# Design review: a minibinder against 3-dehydroquinate dehydratase

Target, 3-dehydroquinate dehydratase from Actinomycetota: MKNIHLVNGPNLNLLGKREPEKYGNLTFEELIRTIGAYLEDKGLVLISNQSNQEGDIIDFIHKANADSNCLGLIINPGGYTHTSISIRDAILSIEHKTVEVHITDPSKREEFRQKNLIHDVVSTSIVGHGTDGYFEAVDYLIDNE

Starting minibinder, 68 residues: MSVEEVVEEVVEELAERGLSAILIARDGEVFVFLNGRLAERRKTESVEEEELYYAPADKGRAEKVVRR

Structure prediction before any mutation:
Amino acid sequence: MKNIHLVNGPNLNLLGKREPEKYGNLTFEELIRTIGAYLEDKGLVLISNQSNQEGDIIDFIHKANADSNCLGLIINPGGYTHTSISIRDAILSIEHKTVEVHITDPSKREEFRQKNLIHDVVSTSIVGHGTDGYFEAVDYLIDNE
Amino acid sequence: MSVEEVVEEVVEELAERGLSAILIARDGEVFVFLNGRLAERRKTESVEEEELYYAPADKGRAEKVVRR
Repeated sequence: MKNIHLVNGPNLNLLGKREPEKYGNLTFEELIRTIGAYLEDKGLVLISNQSNQEGDIIDFIHKANADSNCLGLIINPGGYTHTSISIRDAILSIEHKTVEVHITDPSKREEFRQKNLIHDVVSTSIVGHGTDGYFEAVDYLIDNE
Repeated sequence: MSVEEVVEEVVEELAERGLSAILIARDGEVFVFLNGRLAERRKTESVEEEELYYAPADKGRAEKVVRR
């Protein structure tokens, strides 16, 4: 039985809770459950962790590296994408394929988001595909195991 | 209509449009999320437990994923 580790950084737990009266939005909990179901149907297990703390994210990456059943890592580091050398170095330290995911496209946002410290140390990046990007990341890991 | 029948109709319609979706069946409805935003609600038979589906467009076919 293989595990896919999913790590979400700051503020991703708030998905679906902004402006709900204007649109119904998928919540973070619903997203995680759906990804889990998608993996379960494929005989895989999702190990999902989210934190607003840089150190926790590093520890989750280390946990994935220590997991002998790890198929790969999916990471959306949130804003730490643009600032965290420490998360970058954690990703460099693991042997498993890593997929970077961003729900929105940072290149269409503020100037201070244009530096990406993660892109060049991951196996691939899926940017601006909304929540579908997580499922595309799963498929990438399965297809490239 | 059963949840399965509603989901099949939605998945077929989405495949014709080349769209991926997350579908959640609960409380007598199927909620269709396109890119994380609710696009549609369809009435169905009630279910005891929430059922979750992902229908990928990028594989040229819709895939059903069911959870208990």

The site on the target combined a loop, G24 to L26, with a helix bearing E30, R33, T34, A37 and Y38, and a second helix bearing T131, D132 and F135. The starting binder laid its strands across this surface, with I22, I24, F33, L52 and Y54 supplying much of the packing. Binder G36 and L38 hydrogen-bonded to the target loop's backbone, while binder R26, E50 and E63 formed salt bridges with target E30, R33 and K42, respectively.

All structures and binding effects described here were computed, not measured.

## 1. L38→H

The substitution L38→H, in the binder's third strand, reduced predicted binding. Leucine had rested against target G24 and shared a backbone hydrogen bond with it. With histidine, the binder could not be placed reliably, perhaps because a polar ring supported this backbone pairing less well. The starting design remained the current lead.

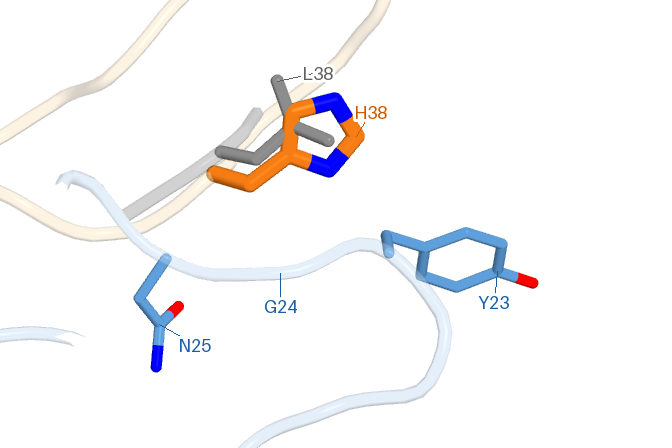
Binder L38→H beside target Y23, G24 and N25, with the old side chain gray, the new one orange and target residues blue. Here and below, any dashes link polar atoms that lie close in one sampled model; only those that persist from model to model count as bonds in the text.

## 2. V65→F

In the binder's second helix, V65→F left predicted binding essentially unchanged. Valine had touched target A37, and the larger ring also reached Y38 and D41. The extra contact brought no evident benefit, so valine stayed.

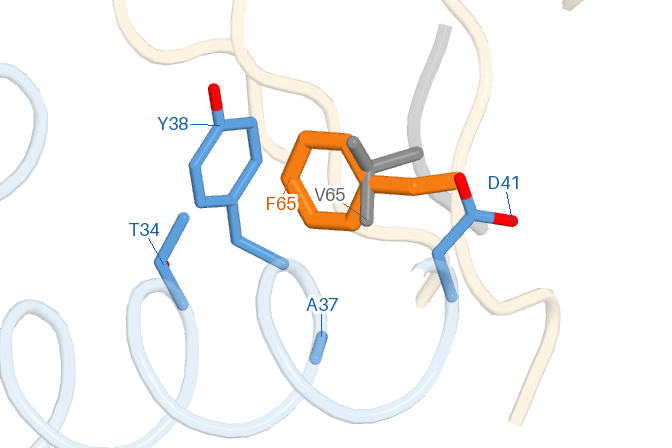
Binder V65→F with target T34, A37, Y38 and D41.

## 3. K59→R

K59→R, in the same helix, was predicted to be harmless but offered no gain, and was not kept. Lysine had sat near the like charge of target K42, whereas arginine made no lasting contact. That repulsion had probably cost little.

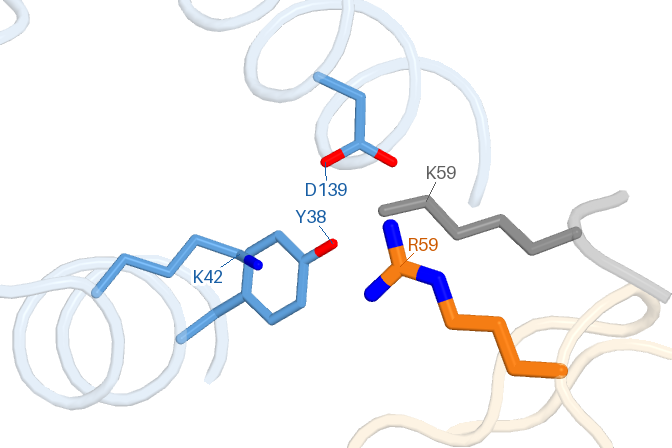
Binder K59→R near target Y38, K42 and D139, with the old binder laid onto the new pose.

## 4. K64→Y

Predicted binding was about the same with K64→Y, also in the second helix. Lysine had grazed target D41, and tyrosine only brushed A37 and D41. The position seemed too peripheral for a ring to bury much surface, and the mutant was set aside.

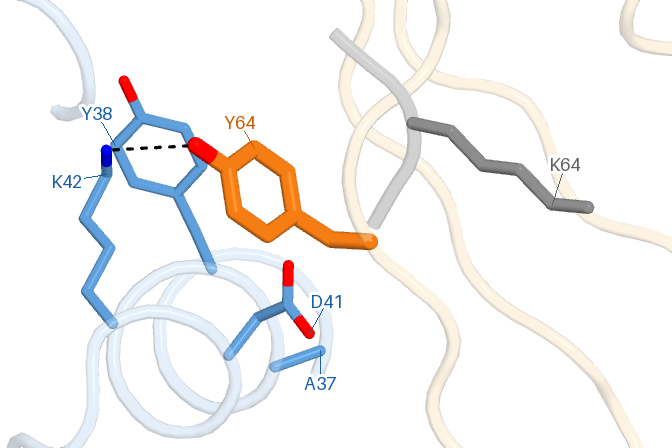
Binder K64→Y near target A37, Y38, D41 and K42, with the old binder laid onto the new pose.

## 5. D58→F

With D58→F, in the loop before the binder's second helix, the modelled interface improved, and this mutant became the current lead. Aspartate had made no persistent contact, and phenylalanine only skimmed target D139. Removing a negative charge near an acidic surface may have helped, but so faint a contact did not explain the gain.

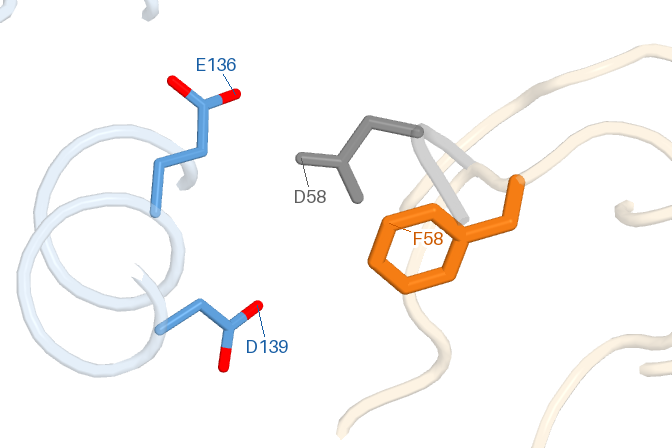
Binder D58→F with target E136 and D139.

## 6. I24→V

I24→V, in the first strand, was predicted to be very harmful and was discarded. Isoleucine had lain against target E30, and the valine mutant had no dependable pose. Valine is only one carbon smaller, which suggests that the fit depended on reaching the nonpolar stem of that glutamate.

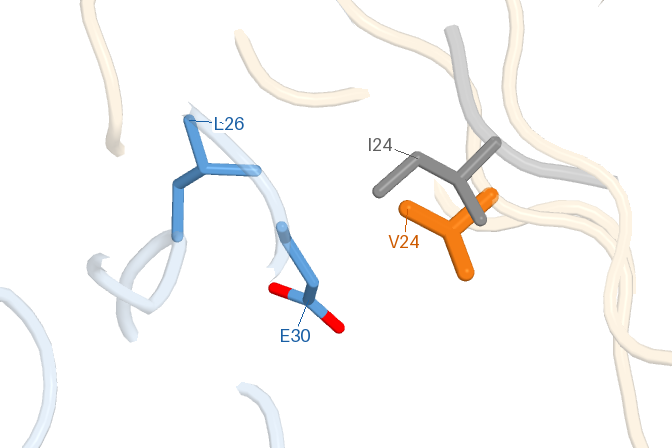
Binder I24→V with target L26 and E30.

## 7. S20→Q

The loop substitution S20→Q was expected to hurt, so serine stayed. It had made only glancing contact with target D132, yet glutamine left the binder's placement uncertain. A longer side chain may have crowded this edge, although the contacts did not establish that.

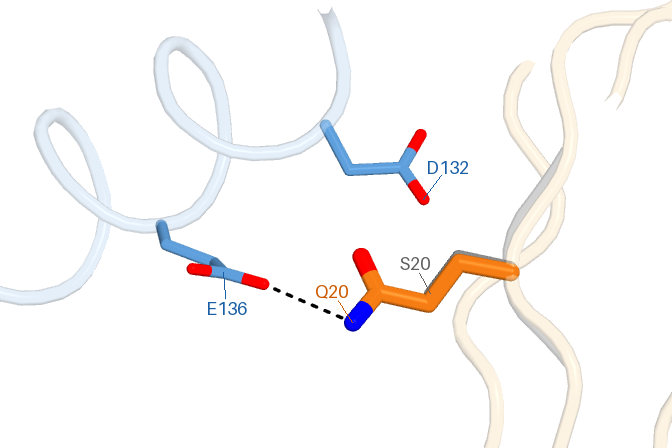
Binder S20→Q with target D132 and E136.

## 8. L52→E

The modelled interface deteriorated sharply with L52→E, in the fourth strand. Leucine had packed against target R33, and no convincing complex emerged with glutamate. Although an acid might seem a natural partner for arginine, this spot apparently needed nonpolar contact along the arginine's stem. Leucine was retained.

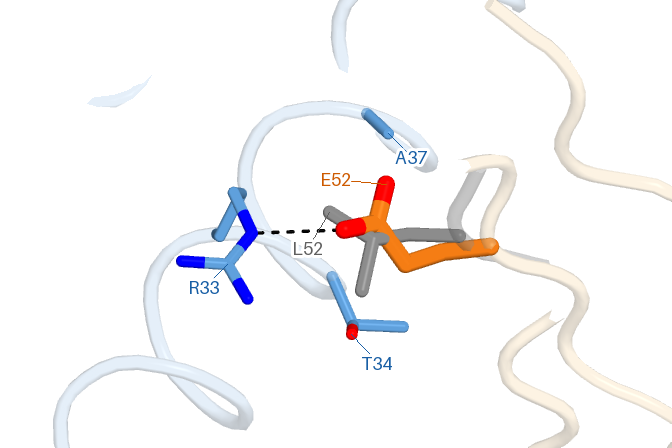
Binder L52→E with target R33, T34 and A37.

## 9. G36→T

G36→T, in the loop between the second and third strands, improved predicted binding and joined F58 in the current lead. Threonine kept glycine's backbone hydrogen bond with target L26 and added packing against L15. Elsewhere, binder N35 gained contact with target G130 and a hydrogen bond to T131, and binder Y54 gained one to target D132. The branched side chain may have both filled space and steadied the loop.

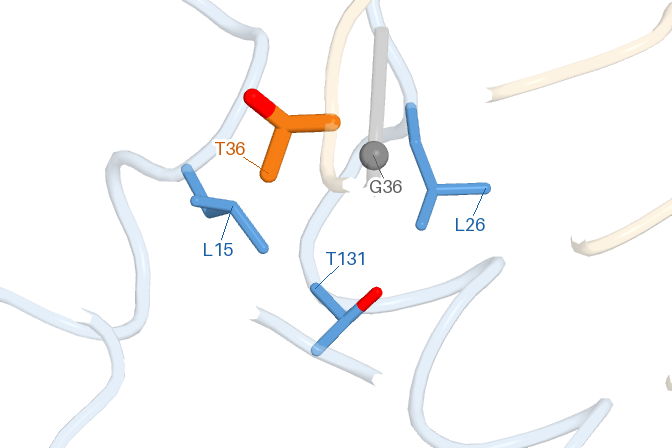
Binder G36→T with target L15, L26 and T131.

## 10. F58→D

Restoring the original loop residue with F58→D greatly reduced predicted binding, so phenylalanine stayed. Neither residue held a steady target contact, but binder N35 lost its packing against target G130 and its hydrogen bonds with T131. This pointed to an indirect effect, perhaps through charge or the binder's conformation.

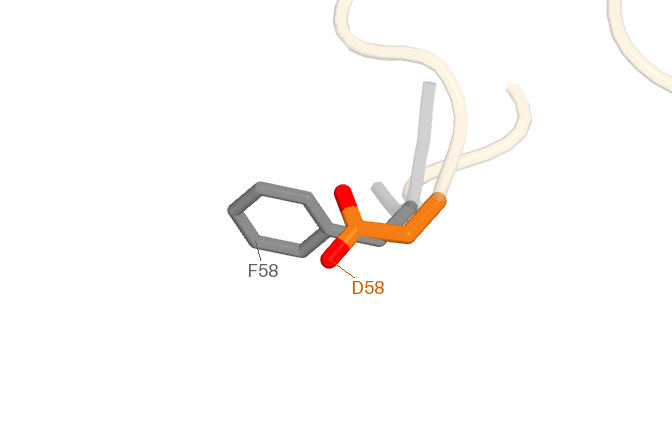
Binder F58→D, with no target residue close enough to be drawn.

## 11. E50→D

E50→D, in the loop before the fourth strand, was expected to hurt badly and was dropped. Glutamate had formed a salt bridge with target R33 while lying near the like-charged E30. The mutant could not be positioned with confidence. Aspartate kept the charge but probably lacked the reach for that bridge.

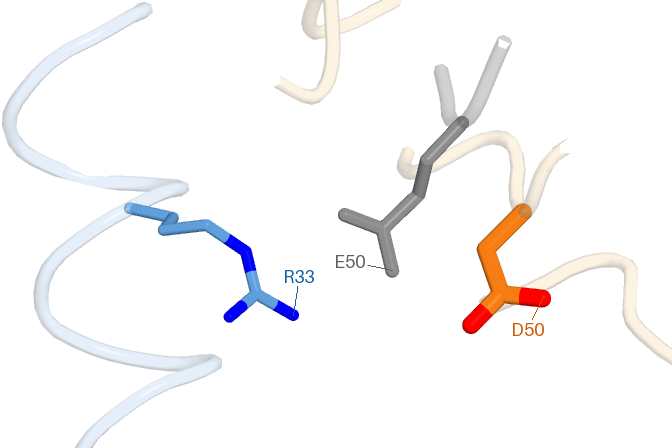
Binder E50→D with target R33.

## 12. F31→R

In the second strand, F31→R was predicted to be very helpful and was carried into the current lead. Phenylalanine had no stable partner, whereas arginine formed a salt bridge with target E30, and binder R26 lost its own bridge to that residue. Binder T36 gained hydrogen bonds to the backbone of target Y23 and N25, and binder R37 to that of target K22. Engaging E30 from this position may have seated the binder more closely against the target loop.

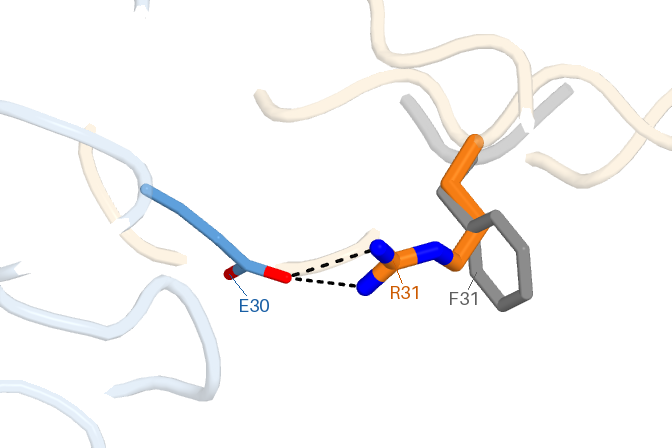
Binder F31→R with target E30.

## 13. F33→V

Predicted binding fell steeply with F33→V, further along the second strand. The ring had covered target N25 and L26, and without it no reliable pose was found. Valine suits a strand but was presumably too small to span this surface, and the mutant was rejected.

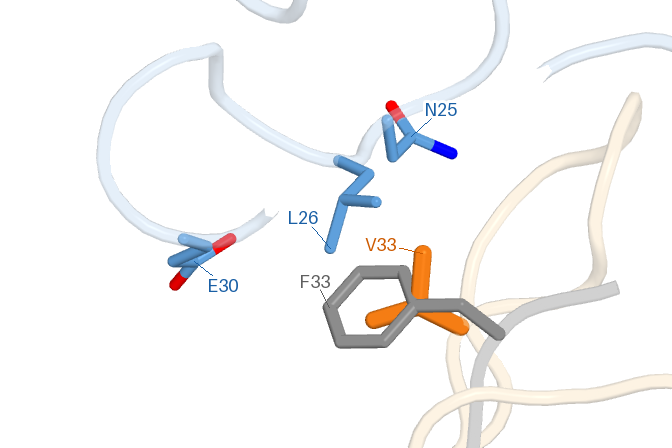
Binder F33→V with target N25, L26 and E30.

## 14. Y53→F

Y53→F, which removed a hydroxyl from the fourth strand, was predicted to be harmful and was not adopted. Both rings made only marginal contact with target T34, so the contacts did not account for the loss.

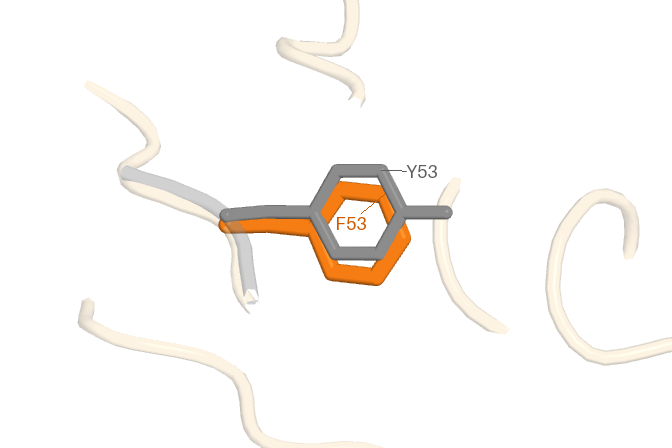
Binder Y53→F, with no target residue near enough to be drawn.

## 15. R31→D

Reversing a second-strand charge with R31→D made the modelled interface deteriorate severely. The salt bridge with target E30 vanished, aspartate found no lasting partner, and the binder shifted. Charge complementarity would explain the order at this position: arginine, which was retained, outperformed both neutral phenylalanine and acidic aspartate.

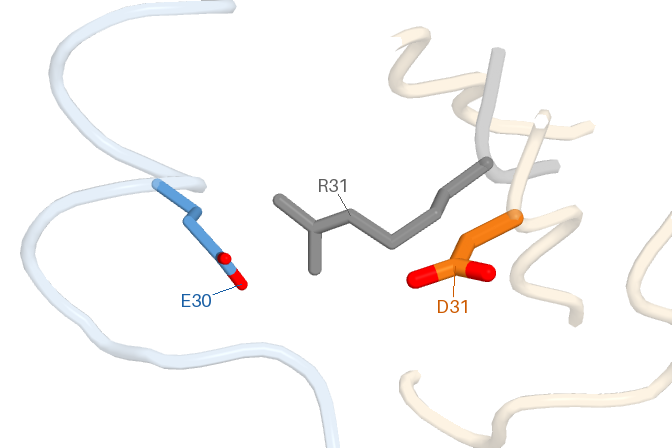
Binder R31→D with target E30.

## 16. T36→G

The loop reversion T36→G reduced predicted binding, and threonine was kept. Glycine preserved the backbone bond with target L26 and made one to T131, but gave up the L15 packing and the bonds to Y23 and N25. Binder N35 lost contact with target G130 and its bond to the T131 backbone, and binder R37 lost its bond to target K22. New packing of binder R37 and L38 against target N25 and G24, respectively, apparently did not compensate.

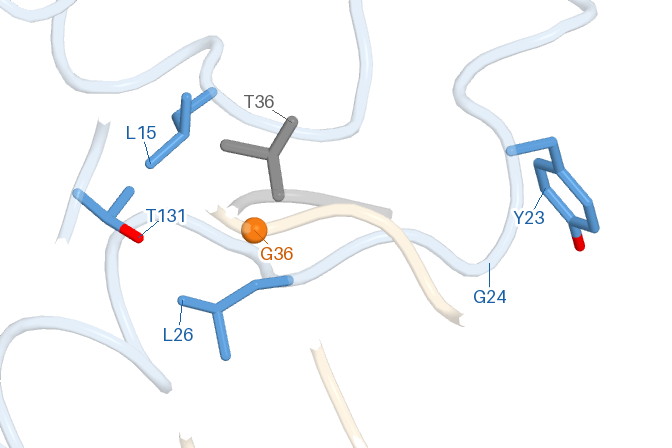
Binder T36→G with target L15, Y23, G24, L26 and T131.

## The final design and what the target favors

The best design carried D58→F, G36→T and F31→R. Its interface was modelled with confidence, and its predicted binding was greatly improved over the start.

Final sequence: MSVEEVVEEVVEELAERGLSAILIARDGEVRVFLNTRLAERRKTESVEEEELYYAPAFKGRAEKVVRR

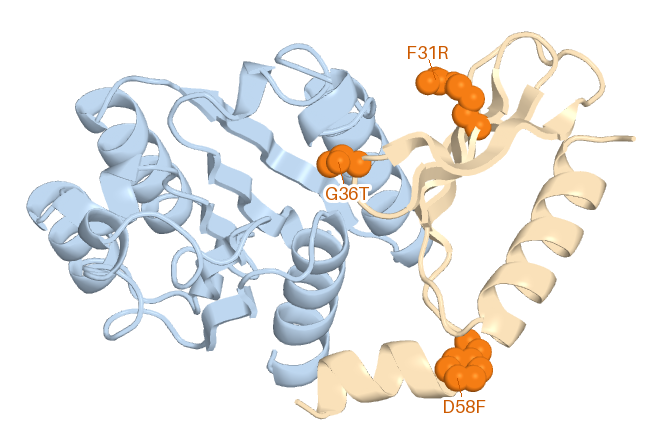
The final complex, with the target pale blue, the binder pale orange and the side chains that differ from the start as orange spheres.

The predictions favored a binder sheet with large nonpolar side chains: I24 against target E30, F33 over target N25 and L26, and L52 against target R33 and T34. Binder I22 and Y54 extended this surface to target F135, though neither was varied. Beside it, they favored long, complementary charges, with binder R31 pairing with target E30 and binder E50 with target R33.

They also favored threonine at binder position 36, within a stretch from N35 to L38 that hydrogen-bonded to target T131 and the segment from E21 to L26. Binder F58 and Y53 were preferred for reasons the contacts left unclear, while the substitutions tried in the binder's second helix made little difference.

On the binder, the predictions argued against shortening I24, F33 or E50, placing an acid at 31, 52 or 58, returning 36 to glycine, or introducing glutamine at 20 or histidine at 38.